Researcher: The target is a DUF4327 domain-containing protein from Cyanophyceae: MTQQVIHPMVKLQRNVQSLVDSQIIKPTDSIWKIALLYGDEWQHWKRELADFGFTMQDPVKELLAVEGWDEE

The starting binder is a nanobody, numbered sequentially along its chain: QVQLVESGGGLVQAGGSLRLSCAASGSVRRLGKMGWYRQAPGKQREVVATSSTTGTPNYADSVKGRFTISRDNDKNTVDLQMNNLKPEDTADYYCRARILRPTGRIGTYWGQGTQVTVSS

Here is the predicted structure of the unmutated complex.
């Protein structure tokens, strides 16, 4: 398992956590609220989130609770 | 513990049909993308069909129009309907899924495989 490169979803989590910490969004907000902040890049993130089983209606806290990505 | 269990493989004559099924068992918090892959002897494993969490399919060019992927999120299953089979479709077929476990960790899981043999 090559885990020396930070997984892109961890980067997303950190950015989203920063938004929660700054009170720009709430942990109970739906994931679609992040779309307003990512602009053109959102279609990429939407696809990645869907591949991992998240929908736009899921609360942000469910994304933030993931502790490992692409583990074998 | 989580397992993917395939069924439906076998021997079929060219032009025939088979339906493969894959069920996820055990403690599953979320199911992500699911799919079918195949590997013929001496060749690299290749993607055959995938289904997004919302059911959007994607197919390898070699199977478009002949194979149909479908998923049932209530049963945690993904099926592959294979029509108009050709000898070139002979391979071991593997189910693959992204699964969020109750531990909060997401991994990629593979089934043990089911053999499909298409005789001419």
């Amino acid at each position: 398992m090559t885990q020396q490169v930070i997984h892109p979803m961890v980067k997303l989590q950190r950015n989203v956590q920063s938004l929660v910490d700054s009170q720009i969004i709430k942990p109970t907000d739906s994931i679609w609220k992040i779309a307003l902040l990512y602009g053109d890049e959102w279609q990429h993130w939407k696809r990645e989130l869907a591949d991992f089983g998240f929908t736009m209606q899921d609360p942000v806290k469910e994304l933030l609770a993931v502790e490992g990505w692409d583990e074998e | 513990q989580v397992q993917l269990v395939e069924s439906g493989g076998g021997l079929v004559q060219a032009g025939g049909s088979l339906r493969l099924s894959c069920a996820a068992s055990g403690s599953v918090r979320r199911l992500g993308k699911m799919g079918w892959y195949r590997q013929a002897p001496g060749k690299q494993r290749e993607v055959v069909a995938t289904s997004s969490t919302t059911g959007t399919p994607n197919y390898a060019d070699s199977v478009k129009g002949r194979f149909t992927i479908s998923r049932d999120n209530d049963k945690n299953t993904v099926d592959l309907q294979m029509n108009n089979l050709k000898p070139e479709d002979t391979a071991d077929y593997y189910c693959r899924a992204r699964i969020l476990r109750p531990t909060g960790r997401i991994g990629t899981y593979w089934g043990q495989g089911t053999q499909v043999t298409v005789s001419s």

Modeller: All structures and binding outcomes here are computed predictions, and none comes from an experiment.

Researcher: In the binder's CDR3, T103 only grazes the target's E67. Is T103P a neutral change as far as binding goes?

Modeller: Yes, it is predicted to be neutral, so T103 stays. Proline makes the same faint contact, and the loop seems to tolerate its rigid ring without gaining anything from it.

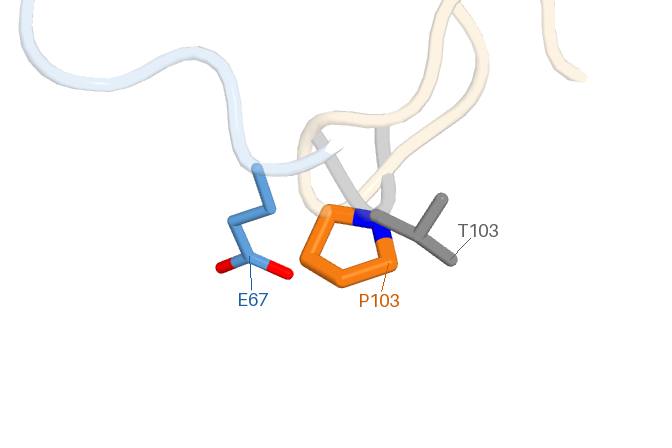
T103P is shown beside target E67, with the old side chain gray, the new one orange and the target's residue blue. In every panel, a dashed line is a polar contact in that particular model; the description keeps to bonds found in a majority of the models.

Researcher: G107, also in CDR3, lies at the fringe of target D70 and E71. What does G107Q do to affinity?

Modeller: It lowers the predicted affinity, and we keep glycine. The mutant cannot be placed on the target with confidence, so there are no contacts to interpret. A long side chain may be hard to fit here, but that is a guess.

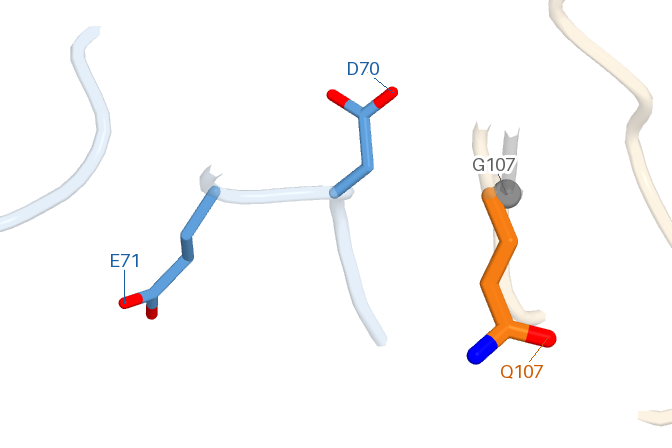
G107Q is shown with target D70 and E71.

Researcher: L31 in CDR1 just brushes the target's G53. If L31S went into the binder, would the complex be more or less stable?

Modeller: About equally stable in the prediction, so L31 remains. Serine also brushes target G53, which suggests that leucine's hydrophobic bulk adds little at the interface.

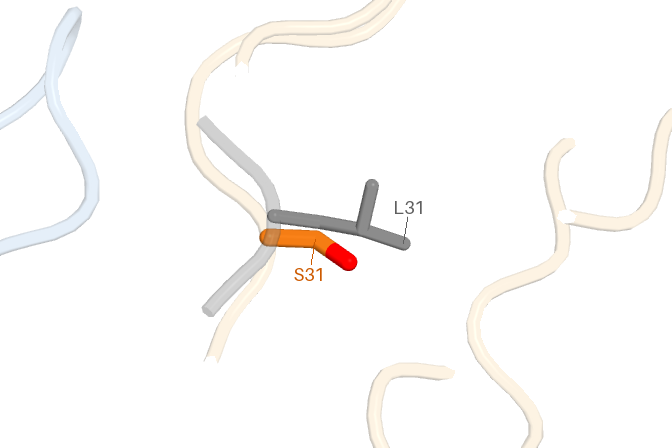
L31S is shown with no target residue close enough to be drawn.

Researcher: If L31H, at that same marginal contact, were the only difference from the working design, would binding remain the same?

Modeller: Yes, it is expected to stay about the same, and leucine stays. The histidine hardly reaches target G53 and appears to find no partner for its polar ring.

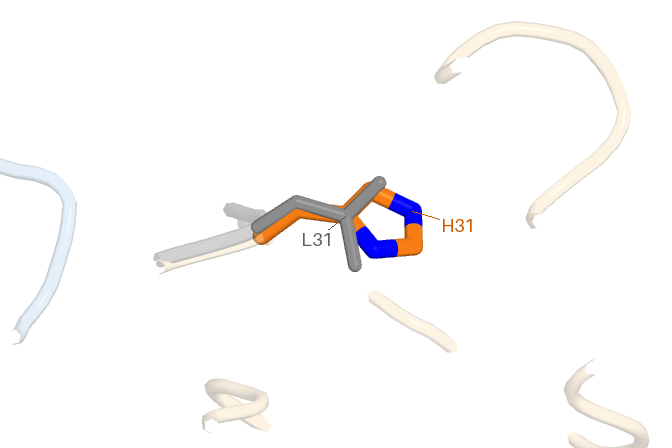
This view of L31H has no target residue within drawing range.

Researcher: T53 in CDR2 hydrogen-bonds to the backbone of target A50 and rests against target G53. Does T53V reduce affinity?

Modeller: No, predicted affinity increases, and T53V enters the working design. Valine gives up the hydrogen bond but lies against both A50 and G53 of the target, while binder K33 gains a salt bridge to target D51. Swapping a hydroxyl for a methyl preserves the side chain's size and branching, and probably suits this small, rather nonpolar patch.

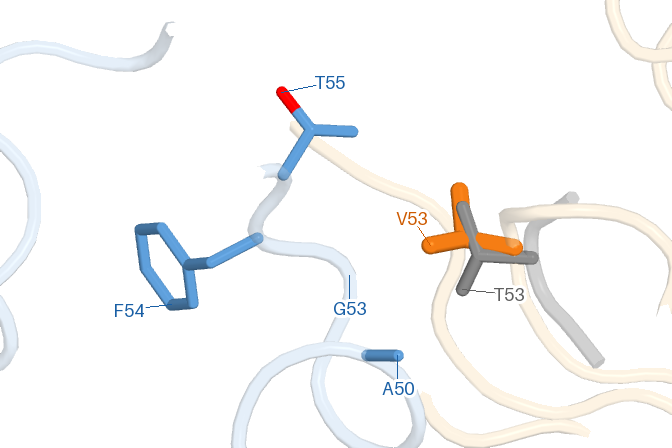
T53V is shown among target A50, G53, F54 and T55.

Researcher: Back at the binder's L31, with its slight contact to target G53, is L31F neutral for binding?

Modeller: No, it is predicted to be strongly detrimental and is discarded. No reliable bound arrangement emerges, so contacts cannot explain the loss. Since serine and histidine are tolerated, the larger phenyl ring may disturb the shape of CDR1.

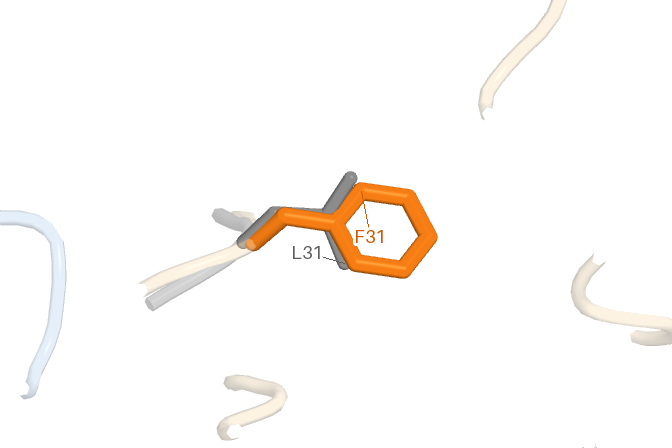
L31F appears without target residues, as none is near enough to draw.

Researcher: The binder's S52, in CDR2, scarcely meets target A50 and D51. What does S52D do to affinity?

Modeller: Nothing meaningful; computed affinity holds steady, and serine stays. Aspartate settles against target A50 but puts a negative charge near target D51. Binder V53 gains a backbone hydrogen bond to target A50, while binder I106 loses one to target E71. The binder's R105 switches its salt bridge from target E71 to D70, and its R98 loses the bridge to D70. These gains and losses plausibly cancel.

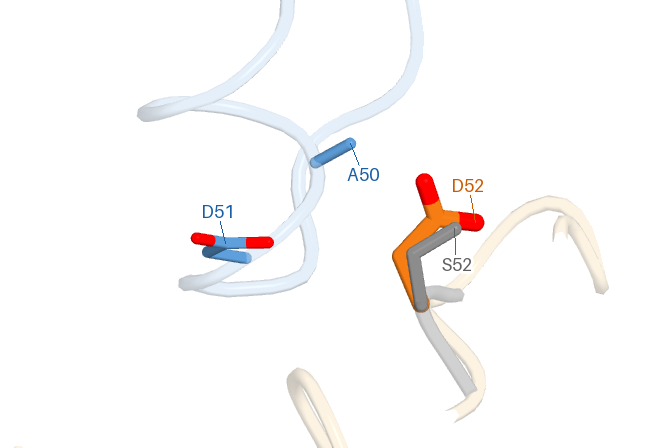
S52D is shown next to target A50 and D51.

Researcher: G104 in CDR3 shares a backbone hydrogen bond with target E67. With G104L, would the complex be more or less stable?

Modeller: More stable, by the prediction, so G104L joins T53V in the working design. Leucine keeps that bond, adds another to the backbone of target G68 and leans on target E67. It probably helps both by supplying contact surface and by restraining a backbone that glycine leaves flexible.

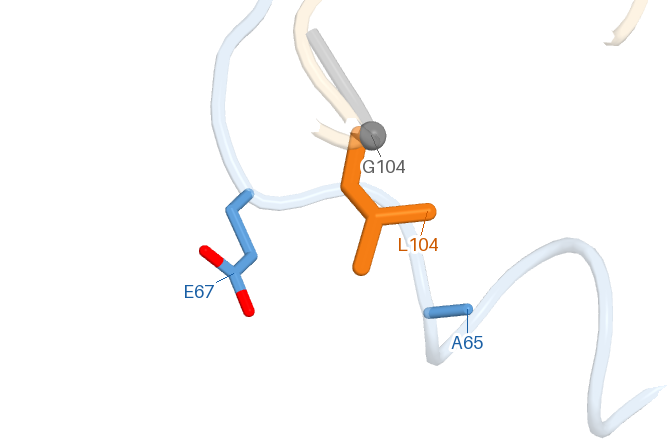
G104L is shown with target A65 and E67.

Researcher: R30 in CDR1 forms salt bridges with target D58 and E62, lies against target G53 and F54, and hydrogen-bonds to that glycine's backbone. With R30K as the only difference, would binding remain the same?

Modeller: No, modelled binding decreases, and arginine stays. Lysine keeps both salt bridges and the contact with target F54, but loses the hydrogen bond and packing at target G53. Binder R29 also loses its bridge to target E62. Charge alone seems insufficient: arginine's broad guanidinium group can engage more partners at once.

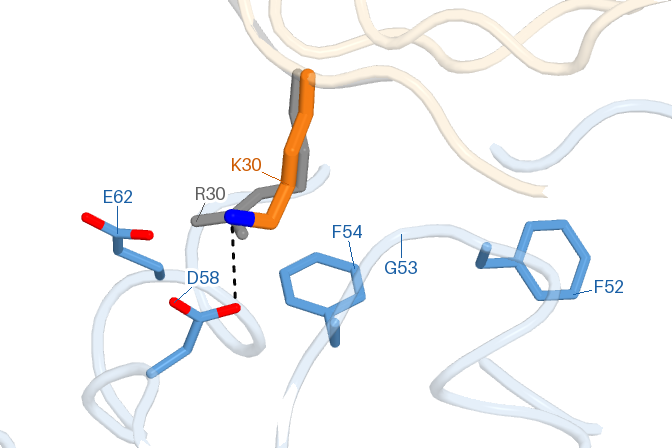
R30K is shown with target F52, G53, F54, D58 and E62.

Researcher: I106 in CDR3 nestles against target F52, V66 and W69, with backbone hydrogen bonds to target G68, D70 and E71. Does I106F reduce affinity?

Modeller: No, affinity is predicted to rise, and I106F is carried forward. Phenylalanine keeps those hydrophobic partners and also reaches target F54, though the backbone bond to target D70 goes. Binder V53 gains a backbone bond to target A50, and binder R105 now touches target E67 and hydrogen-bonds to its backbone. The ring likely fills this largely aromatic pocket more completely.

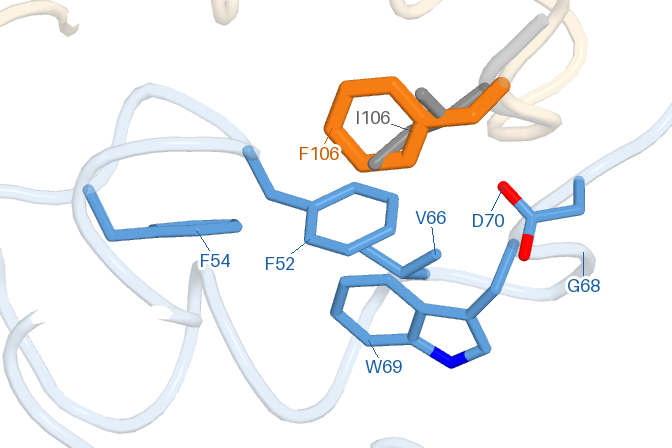
I106F is shown among target F52, F54, V66, G68, W69 and D70.

Researcher: So binder F106 now contacts target F52, F54, V66 and W69, and bonds to the backbone of G68 and E71. Is F106L a neutral change?

Modeller: No, the predicted loss of binding is large, so F106 stays. Leucine retains target F52 and W69 but not F54 or V66, and one backbone bond moves from target E71 to D70. Binder R105 replaces R98 in the salt bridge to target D70. In CDR2, S52 loses its packing and V53 its backbone bond with target A50. Poorer filling of the pocket may shift how the whole binder sits.

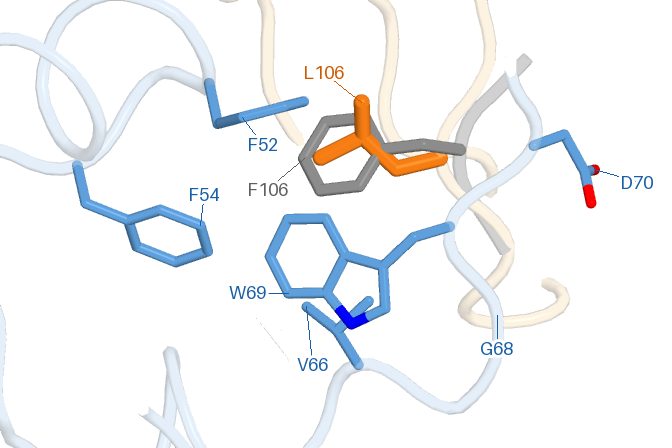
F106L is shown among target F52, F54, V66, G68, W69 and D70.

Researcher: Binder V53 sits against target A50 and G53, with a backbone bond to A50. What does V53Y do to affinity?

Modeller: It lowers the computed affinity, and valine is kept. Tyrosine contacts target G53 and T55 but lets go of target A50, as does binder S52. The ring is probably too large to let CDR2 lie close to this patch.

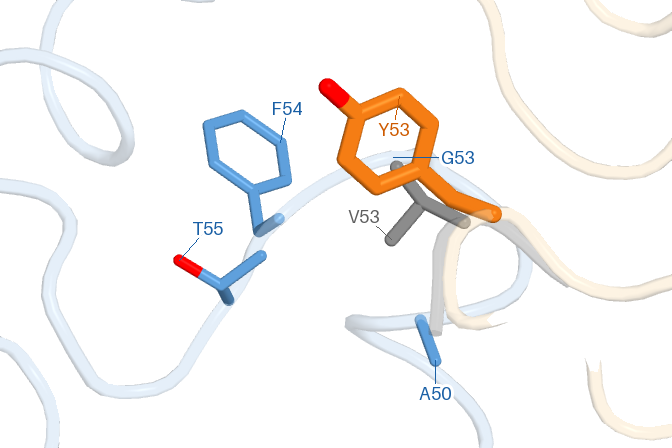
V53Y is shown with target A50, G53, F54 and T55.

Researcher: Binder L31 still only skims target G53. Would L31I make the complex more or less stable?

Modeller: It is modelled as about equally stable, so leucine remains. Isoleucine is just as peripheral. Binder K33 loses its salt bridge to target D51, which suggests that this bridge is dispensable.

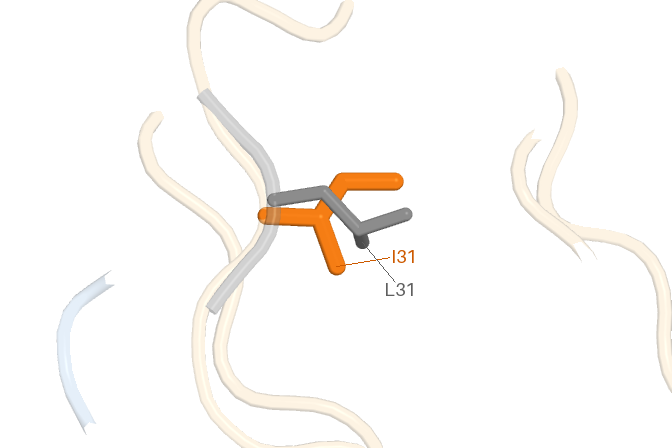
L31I is shown with no target residue near enough to include.

Researcher: Binder G107 now makes only a faint contact with target E71. If G107S were the only difference from the working design, would binding remain the same?

Modeller: Yes, predicted binding is about the same, and glycine stays. Serine hydrogen-bonds to the backbone of target E71, and binder T108 gains a hydrogen bond to target E72. A small side chain apparently fits, but these bonds may do little more than replace bonds to water.

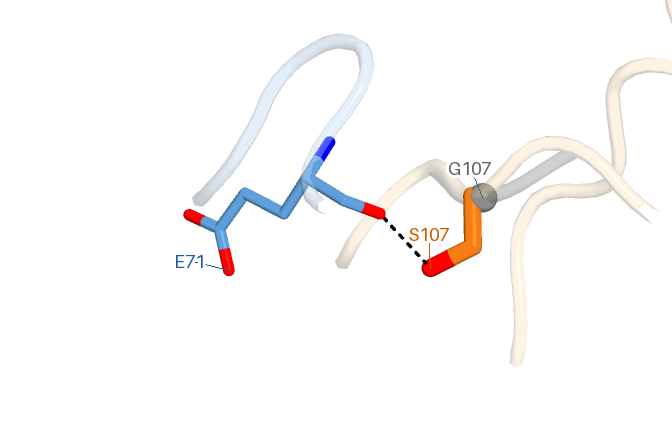
G107S is shown beside target E71.

Researcher: Returning to binder F106, in the pocket of target F52, F54, V66 and W69, does F106M reduce affinity?

Modeller: Yes, expected affinity drops, so the mutation is not kept. Methionine reaches the aromatic residues but misses target V66, and trades the backbone bond with target E71 for one with D70. Binder R105 gains a salt bridge to target D70, while binder S52 and V53 lose their hold on target A50. A flexible chain seems a poor substitute for a flat, rigid ring.

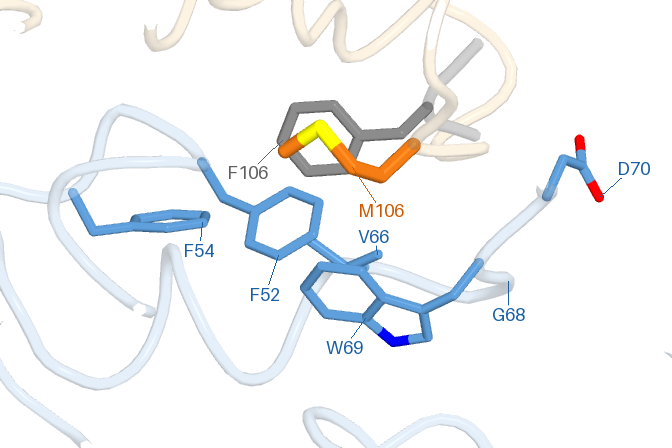
F106M is shown with target F52, F54, V66, G68, W69 and D70.

Researcher: In that same pocket, is F106S neutral for binding?

Modeller: No, it is predicted to be detrimental, and phenylalanine stays. Serine bonds through its backbone to target G68, D70 and E71 and touches F52 and W69, but loses F54 and V66. Binder R30 no longer packs against target G53, and CDR2 loosens at target A50. An underfilled pocket is the likely cost, though the contacts don't explain why leucine fares worse than the much smaller serine.

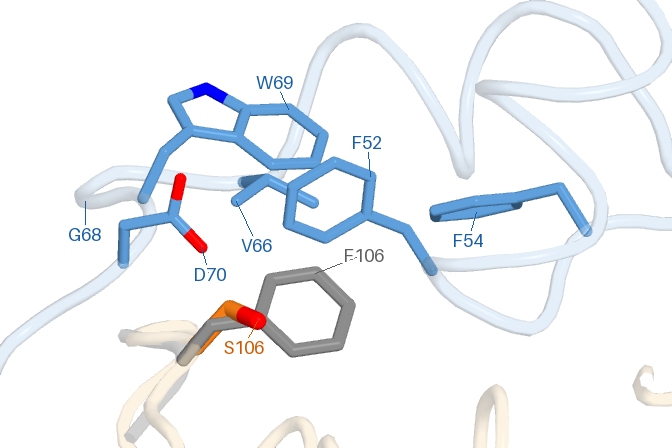
F106S is shown among target F52, F54, V66, G68, W69 and D70.

Researcher: The binder's T54, in CDR2, is only just in reach of target A50. What does T54N do to affinity?

Modeller: Predicted affinity holds steady, and threonine remains. Asparagine is equally marginal, so one small polar residue seems as good as the other. Binder R98 loses its salt bridge to target D70 without evident cost.

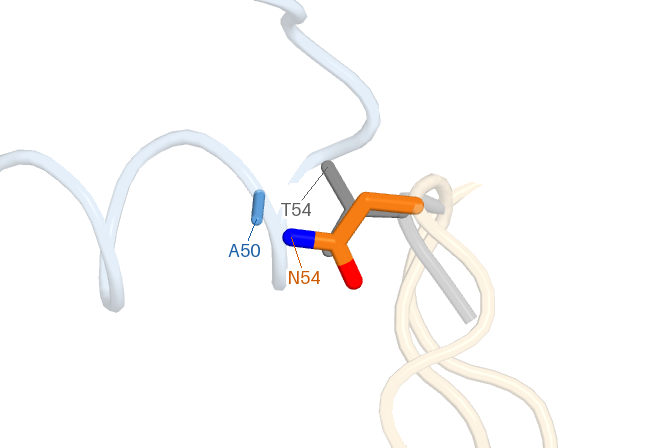
T54N is shown near target A50.

Researcher: Binder L104 leans on target E67 and makes backbone bonds with E67 and G68. With L104M, would the complex be more or less stable?

Modeller: About equally stable, as computed, so leucine stays. Methionine keeps the backbone bond to target E67, loses the one to G68 and rests against target A65 instead. The new packing may make up for what is lost.

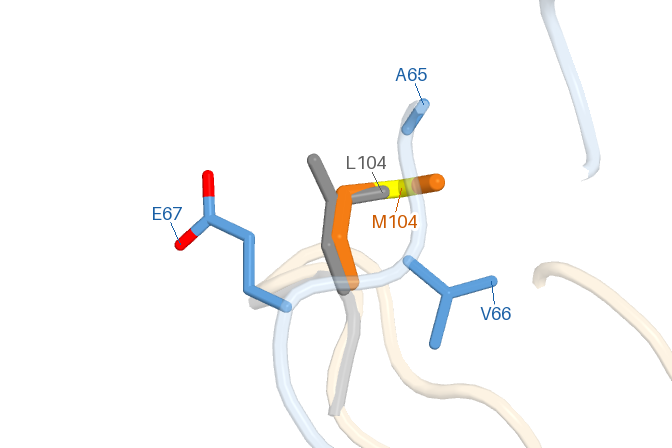
L104M is shown with target A65, V66 and E67.

Researcher: Binder R30 pairs with the charges of target D58 and E62 while engaging G53 and F54. If R30Q were the only change, would binding remain the same?

Modeller: No, it is predicted to decrease, and arginine is retained. Glutamine lies against target G53 and F54 and hydrogen-bonds to the backbone of target F52 and G53, but both salt bridges vanish, along with binder R29's bridge to target E62. Taken with lysine, this suggests that the position needs positive charge and backbone hydrogen bonding together.

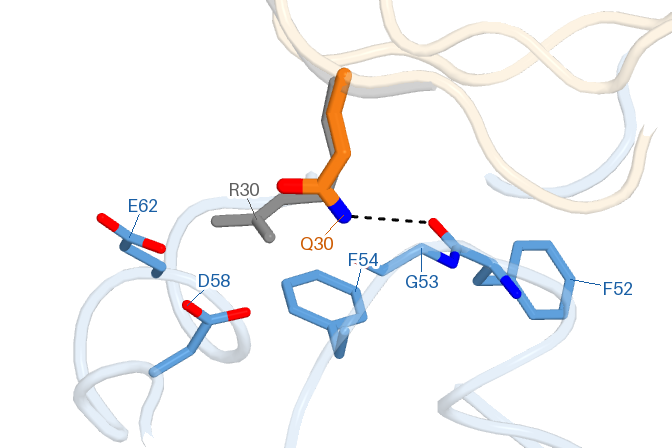
R30Q is shown with target F52, G53, F54, D58 and E62.

Researcher: Which design comes out best overall?

Modeller: T53V+G104L+I106F, which has a confidently modelled interface and is predicted to bind far better than the starting nanobody: QVQLVESGGGLVQAGGSLRLSCAASGSVRRLGKMGWYRQAPGKQREVVATSSVTGTPNYADSVKGRFTISRDNDKNTVDLQMNNLKPEDTADYYCRARILRPTLRFGTYWGQGTQVTVSS

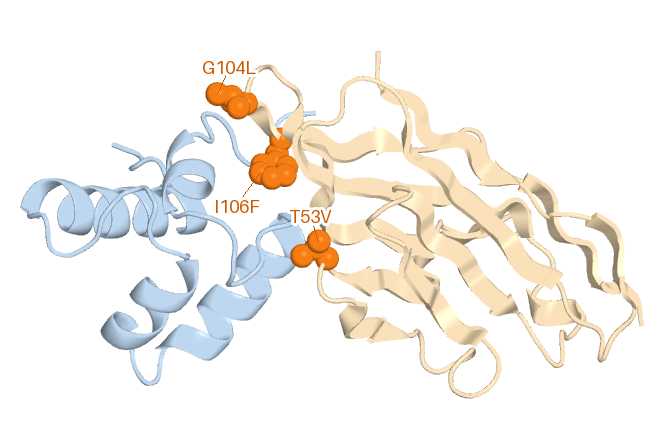
The whole final complex is shown with the target pale blue, the binder pale orange and the side chains that differ from the start as orange spheres.

Researcher: What does this target want from a binder?

Modeller: The predictions favor a CDR3 that pairs its backbone with target E67, G68 and E71 and sets a phenylalanine, at binder position 106, against target F52, F54, V66 and W69. Binder position 104 does well with leucine or methionine, and position 53 with a compact, nonpolar valine against target A50 and G53. In CDR1, they favor arginine at 30, which links the acidic target D58 and E62 with the nearby target backbone. The binder's R29, K33, R98 and R105 add further salt bridges, although those of K33 and R98 appear individually expendable.

On the binder, the predictions argue against aliphatic or small residues at 106, lysine or glutamine at 30, and tyrosine at 53. They also disfavor phenylalanine at 31 and glutamine at 107, so even a position that hardly meets the target may not accept extra bulk.